How does a small helical binder hold on to a surface where greasy side chains lie among charged ones? This site on 2-amino-4-hydroxy-6-hydroxymethyldihydropteridine pyrophosphokinase, from Gammaproteobacteria, mixes leucine, tryptophan and tyrosine with arginines and acids, so covering its nonpolar parts also means accommodating their polar neighbours. Every structure and binding effect described here is computed, not measured.

Target sequence: MNHAWLGIGSNVDPERNVRYAIDALRTAFPVIELSPLYRSRAVGFEGADFINLVAGVQTAMTPLELRTWLRNLEDNQGRDRGSPKFSNRVIDVDILLYDDTIMNHPDLVLPRPEILRFAHVLRPLADLSPDLAYPGDGRTIAELREWIALDESGLRPIDPGFLAWD

Starting binder: MSEADRKFREQALKQIEGARKAGDVDPNELFFNILSLAPKNGADKELFREFKKEADEVIEEIESQ

Backbone model:
Amino acid sequence: MNHAWLGIGSNVDPERNVRYAIDALRTAFPVIELSPLYRSRAVGFEGADFINLVAGVQTAMTPLELRTWLRNLEDNQGRDRGSPKFSNRVIDVDILLYDDTIMNHPDLVLPRPEILRFAHVLRPLADLSPDLAYPGDGRTIAELREWIALDESGLRPIDPGFLAWD
Amino acid sequence: MSEADRKFREQALKQIEGARKAGDVDPNELFFNILSLAPKNGADKELFREFKKEADEVIEEIESQ
């Protein structure tokens, strides 16, 4: 079994779409844990607020098999995408990390570069796995979060009650 | 200013101005090039953050065209 970290986001009916994605992940990956959820507000740009979180799963799939499986999940859930230039995100589920793998495949780059560039990825990942070493760097996620100091002021923690954990 | 700080400033500026003159940038590549130049164990995280901000501005300029 391998450990994967998944970045999850939606800005289209995000509570419903995040819930559906989480339910699918729970069915496919019985060993799963979730970060705190965040609403991400961007003043002055087009699009609704996002909900973002990170999930940790255990899987027997390879990185590329997992990517294909996640793409199929997105396609099944995202067939209502019709926006022009600024694509709405019905659901995105991206592989952020897969064990300590460093990969530069045309279809998948690991660690996902956006981890260190965007607070809506880095903050929930740091909440979930602060002591995880960033592959190839030698620092932990928590150390990198503090050192880079991405602007987190647009993130607001939200109540996960809509996920229906019962 | 330390010799390490001077080298970092010189190299980071070169990366940023190169992207601006080309009118083209891979944002991930620029970010990680600057990150890899920064001293990891010094008090220089403020210097890295300064050049990250400049890099983000150049990315925005190019992408808004």

Residues numbered up to 65 are the binder's, and those above 100 are the target's. The starting binder serves as the current lead until a variant displaces it.

## Step 1: positions 32 and 39

Phe32 lies against Pro113 and Leu116, while Pro39 grazes Trp147. What follows from changing phenylalanine 32 to leucine and proline 39 to glutamate?

Prediction: The pair outperforms the start in silico and becomes the current lead. The binder shifts, bringing Leu32 against Tyr134 and Asp137, while Glu39 meets Trp147 and forms a salt bridge with Arg139. Asn28 trades hydrogen bonds to Glu114 and Arg117 for bonds to Tyr134 and the Pro111 backbone. Either replacement could drive the gain.

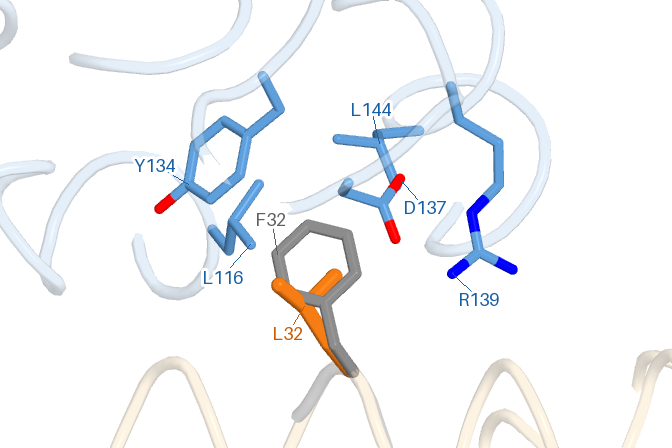
Phenylalanine 32 to leucine near Tyr134 and Asp137, with the old binder laid onto the new pose (old side chain gray, new orange, target residues blue). In every panel, a dashed line is a polar contact in that particular model; the text follows the consensus of the predictions, so the two can differ.

## Step 2: positions 32 and 63

Leu32 contacts Tyr134 and Asp137, and Glu63 pairs with Arg117. What about leucine 32 to glutamine together with glutamate 63 to arginine?

Prediction: This variant is expected to be a far weaker binder and cannot be placed reliably on the target. Added polarity at 32, repulsion from Arg117 or both may be responsible.

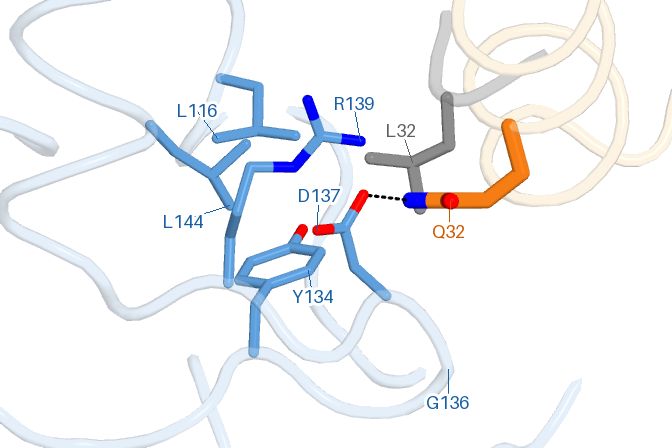
Leucine 32 to glutamine, near Leu116, Tyr134 and Asp137.

## Step 3: position 28

Asn28 rests against Tyr134 and hydrogen-bonds to it and to the Pro111 backbone. What does asparagine 28 to lysine do?

Prediction: It is predicted to be strongly deleterious, and no dependable binding arrangement emerges. A short amide can both donate and accept hydrogen bonds, a role that long, charged lysine probably cannot fill.

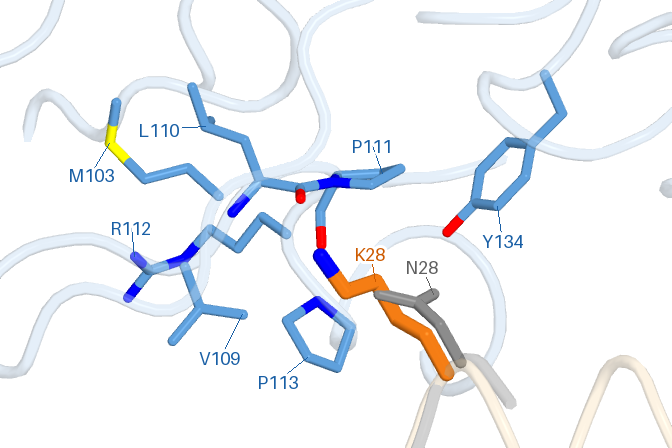
Asparagine 28 to lysine, laid onto the earlier pose near Pro111 and Tyr134.

## Step 4: position 36

Ser36 hydrogen-bonds to Arg139. How does serine 36 to aspartate fare?

Prediction: Predicted affinity is higher, and this becomes the current lead. Asp36 makes a salt bridge with Arg139, which apparently outweighs having the like charge of Asp137 nearby.

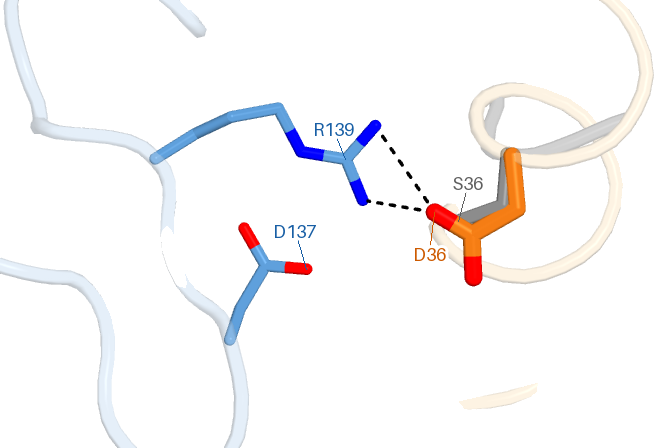
Serine 36 to aspartate, beside Asp137 and Arg139.

## Step 5: position 46

Glu46, on the binder's third helix, has no lasting contact with the target. Does glutamate 46 to alanine matter?

Prediction: The replacement is predicted to be neutral and is not kept. Alanine also stays clear of the target, which likely explains the indifference.

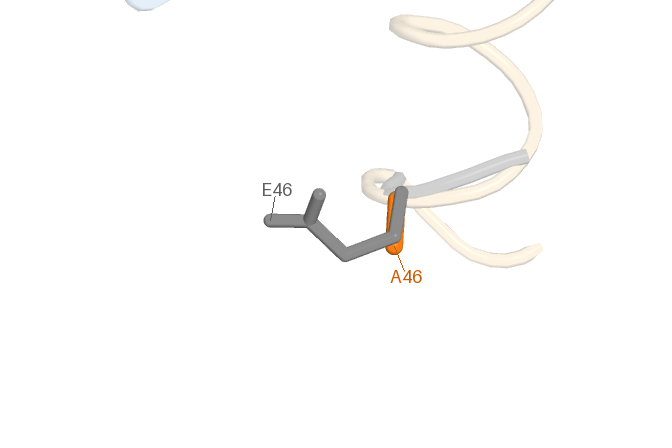
Glutamate 46 to alanine, with no target residue close enough to draw.

## Step 6: position 49

Arg49 hydrogen-bonds to the backbone of Glu146 and Trp147 and leans on Ala149. What happens with arginine 49 to lysine?

Prediction: The variant underperforms badly in silico. Lys49 only brushes Trp147, Ile148 and Ala149, and the hydrogen bonds are gone. Positive charge alone seems insufficient, since arginine's broad guanidinium group can reach several backbone oxygens at once.

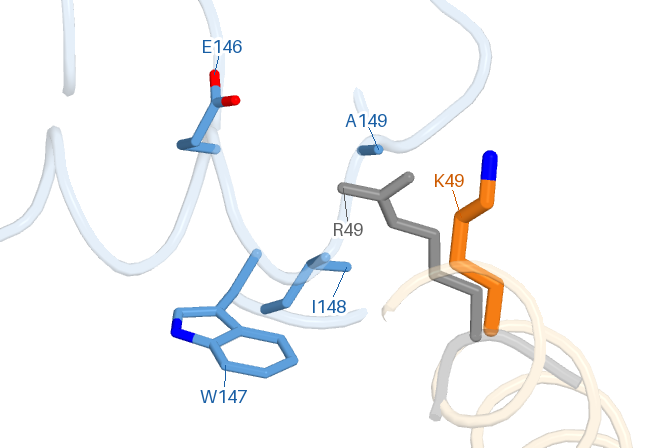
Arginine 49 to lysine, beside Glu146, Trp147, Ile148 and Ala149.

## Step 7: positions 27 and 32

Pro27 sits against Pro113, and Leu32 against Tyr134 and Asp137. What comes of proline 27 to tryptophan with leucine 32 to glutamine?

Prediction: Predicted affinity is much lower, with no trustworthy placement of the binder. Gln32 recurs from step 2 and is a suspect, but it is never tested alone, and bulky tryptophan could also be at fault.

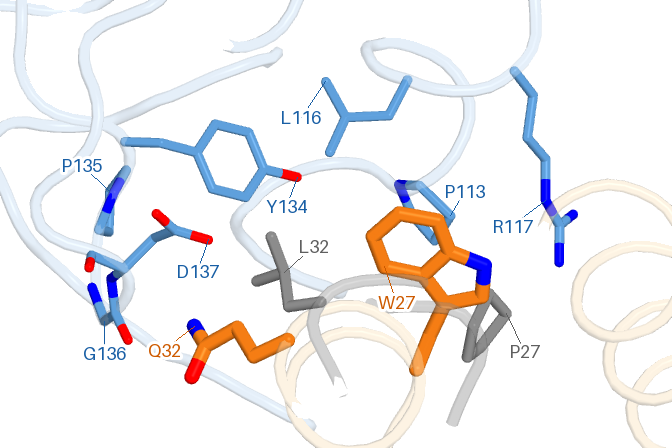
Proline 27 to tryptophan and leucine 32 to glutamine, near Pro113 and Tyr134.

## Step 8: position 48

Phe48 covers Trp147 and Ile148. What is the effect of phenylalanine 48 to isoleucine?

Prediction: A much weaker binder is expected. Ile48 reaches only Trp147, and Ala38 and Lys45 lose contact with that ring. The smaller, branched side chain probably fills this nonpolar patch poorly.

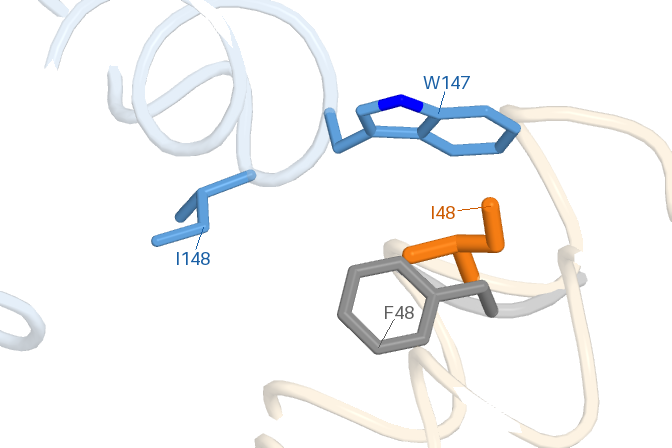
Phenylalanine 48 to isoleucine, beside Trp147 and Ile148.

## Step 9: position 32

Leu32 still meets Tyr134 and Asp137. How does leucine 32 to tyrosine compare?

Prediction: It falls far below the current lead in silico. Tyr32 keeps both contacts, adds Gly136 and hydrogen-bonds to the Pro135 backbone, but Asn28 loses its hold on Tyr134. The larger ring may gain contacts at its neighbour's expense.

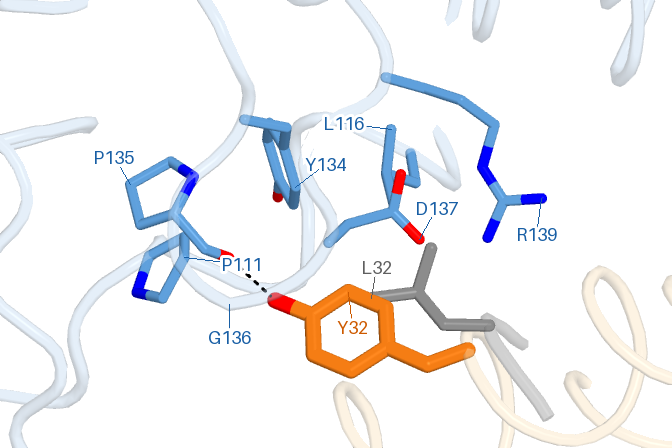
Leucine 32 to tyrosine, near Tyr134, Pro135, Gly136 and Asp137.

## Step 10: positions 45 and 52

Lys45 pairs with Glu146 and lies along Trp147, while Lys52 touches Ile148 and hydrogen-bonds to the Leu116 backbone. What about lysine 45 to methionine plus lysine 52 to glutamate?

Prediction: The combination is predicted to be severely deleterious, leaving the binder's position uncertain. Methionine cannot form the salt bridge and glutamate cannot donate the hydrogen bond, so either loss might matter.

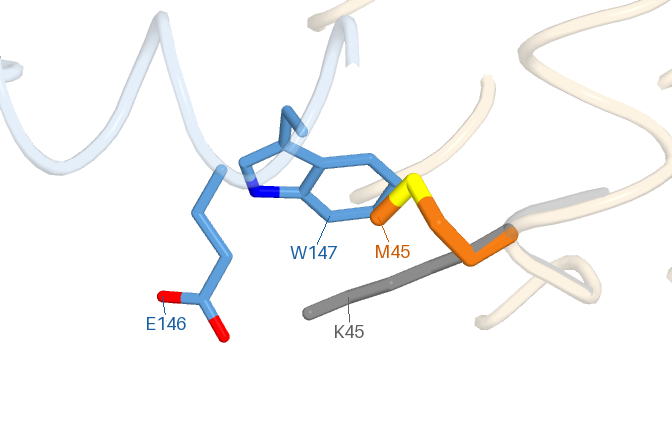
Lysine 45 to methionine, laid onto the earlier pose near Glu146 and Trp147.

## Step 11: position 35

Leu35 nestles against Arg139 and Trp147. What does leucine 35 to valine bring?

Prediction: Predicted affinity drops sharply. Val35 touches the same two residues, so the contacts do not explain the loss. Valine's shorter reach and lower preference for helices are possible causes.

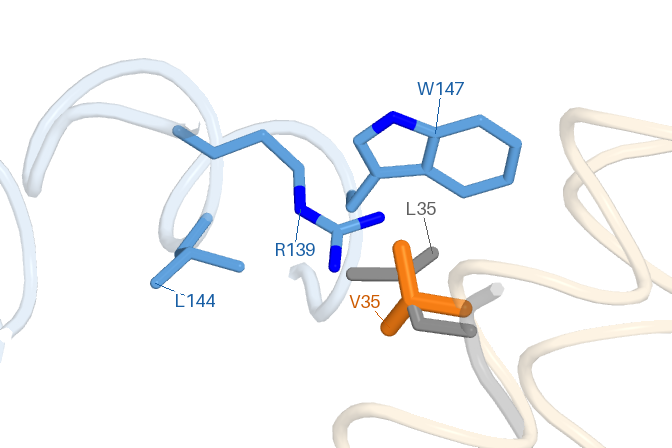
Leucine 35 to valine, among Arg139, Leu144 and Trp147.

## Step 12: position 31

Phe31 rests on Leu116 and Arg117. How does phenylalanine 31 to leucine turn out?

Prediction: It is predicted to be beneficial and gives the new current lead. Leu31 retains both partners, while Leu32 now reaches Leu116 and Ile59 meets Arg117. A smaller side chain may let the surrounding surfaces settle closer.

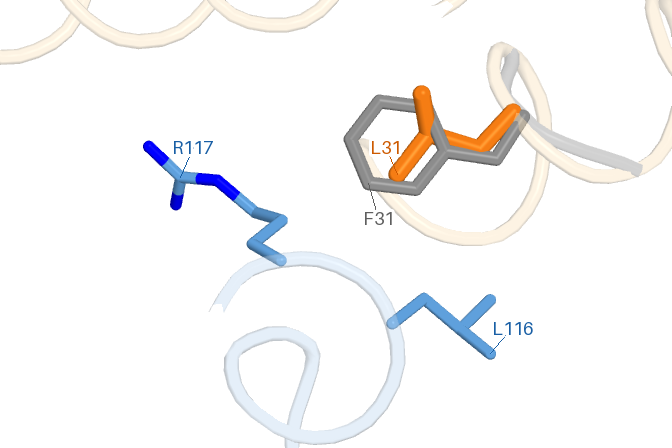
Phenylalanine 31 to leucine, beside Leu116 and Arg117.

## Step 13: position 32

Leu32 now contacts Leu116, Tyr134 and Asp137. What happens with leucine 32 to lysine?

Prediction: The variant underperforms in silico. Lys32 ends up near the like charge of Arg139, Asn28 parts from Tyr134, and Leu31 leaves Leu116. With the glutamine and tyrosine variants, this suggests a preference for a moderately sized nonpolar residue.

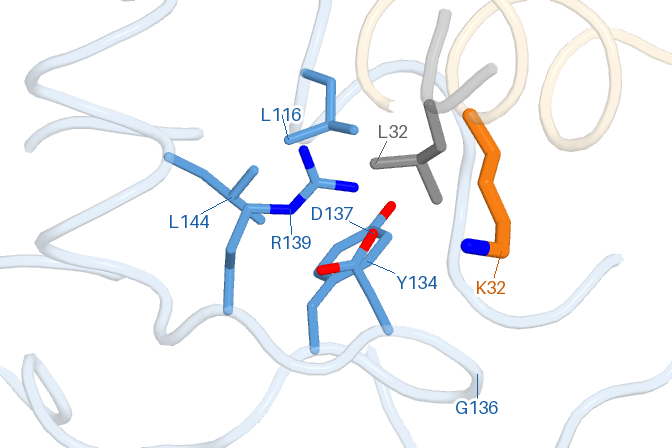
Leucine 32 to lysine, near Tyr134, Asp137 and Arg139.

## Step 14: position 45

In the current lead, Lys45 lies along Trp147. What follows from lysine 45 to tyrosine?

Prediction: This is expected to be a far weaker binder. Tyr45 touches Ala149 and hydrogen-bonds to the backbone of Ile148 and Ala149, but Arg49 loses its backbone bonds and its Ala149 contact. As in step 6, losing that anchor seems costly.

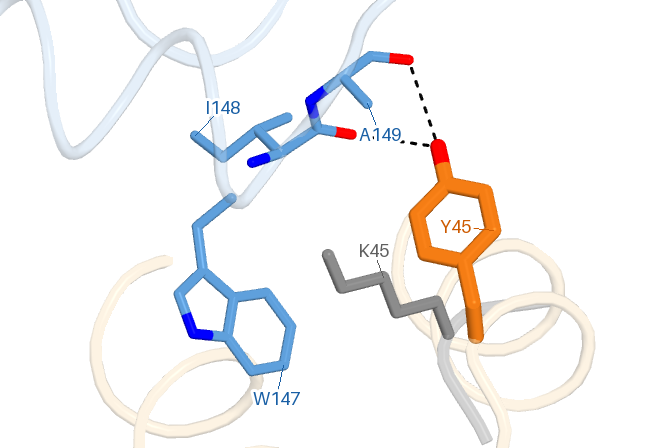
Lysine 45 to tyrosine near Trp147, Ile148 and Ala149, with the old binder laid onto the new pose.

## Step 15: position 36

Asp36 pairs with Arg139, close to Asp137. How does aspartate 36 to tryptophan fare?

Prediction: Predicted affinity is lower. Trp36 only skims Arg139, and Asn28 no longer rests against Tyr134. As the comparison with serine also suggests, negative charge seems to be what helps here.

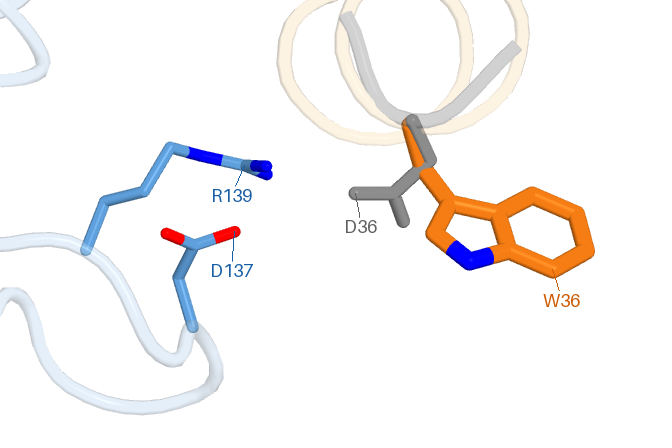
Aspartate 36 to tryptophan, beside Asp137 and Arg139.

## Step 16: positions 48 and 56

Phe48 covers Trp147 and Ile148, and Asp56 grazes Arg117. What about phenylalanine 48 to tyrosine with aspartate 56 to alanine?

Prediction: The pair underperforms by a wide margin in silico. Tyr48 keeps both partners and Ala56 has none, while Ala38 leaves Trp147 and Lys52 loses its bond to Leu116. The added hydroxyl may disturb the fit, but its effect cannot be separated from removing the acid.

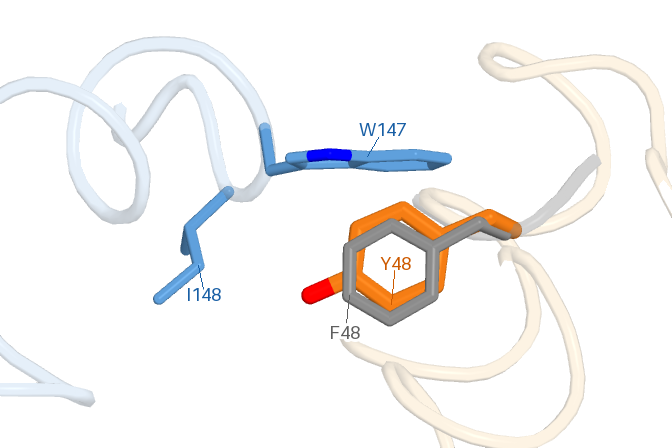
Phenylalanine 48 to tyrosine, beside Trp147 and Ile148.

## Step 17: positions 35 and 60

Leu35 meets Arg139 and Trp147, while Glu60 just reaches Arg117. What comes of leucine 35 to threonine and glutamate 60 to glycine?

Prediction: Together they are predicted to be strongly deleterious. Both positions keep their partners and Asp56 even gains a salt bridge with Arg117, so contacts offer little explanation. Threonine shares valine's short, branched shape, and glycine may loosen the third helix.

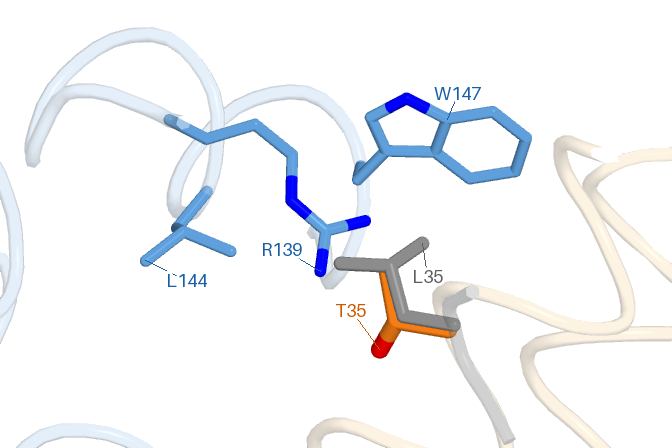
Leucine 35 to threonine, among Arg139, Leu144 and Trp147.

## The resulting design

The best design is the lead from step 12, carrying phenylalanine 31 to leucine, phenylalanine 32 to leucine, serine 36 to aspartate and proline 39 to glutamate. It far outperforms the start in silico, with a confidently modelled interface.

Final binder: MSEADRKFREQALKQIEGARKAGDVDPNELLLNILDLAEKNGADKELFREFKKEADEVIEEIESQ

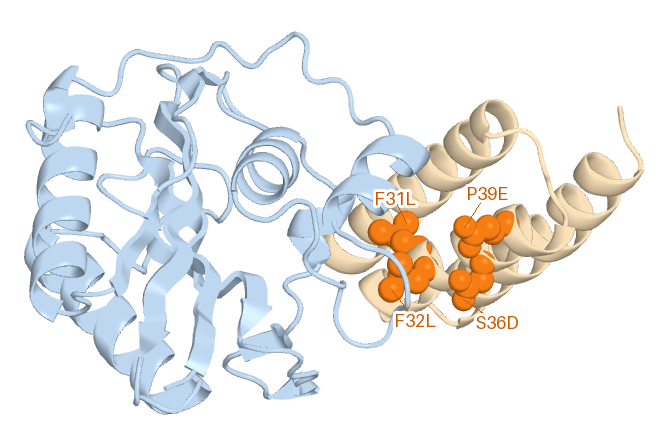
The final complex, with the target pale blue, the binder pale orange and side chains that differ from the start as orange spheres.

## What this target wants

On the binder's second helix, the predictions favor leucines at 31, 32 and 35, spanning Leu116, Tyr134 and Trp147. They favor asparagine at 28 for hydrogen bonds to Tyr134 and the Pro111 backbone, and acids facing Arg139, with direct evidence for Asp36 and only paired evidence for Glu39.

On the third helix, they favor Phe48 over Trp147 and Ile148, and Arg49 bonded to the target's backbone. Lys45, Lys52 and Glu63 look worth keeping, although the last two change only alongside other replacements.

The predictions argue against lysine at 28, 32 or 49, short branched residues at 35 or 48, and tryptophan at 36. They also disfavor tyrosine at 32 or 45, where new contacts come at the cost of the hydrogen bonds made by Asn28 or Arg49.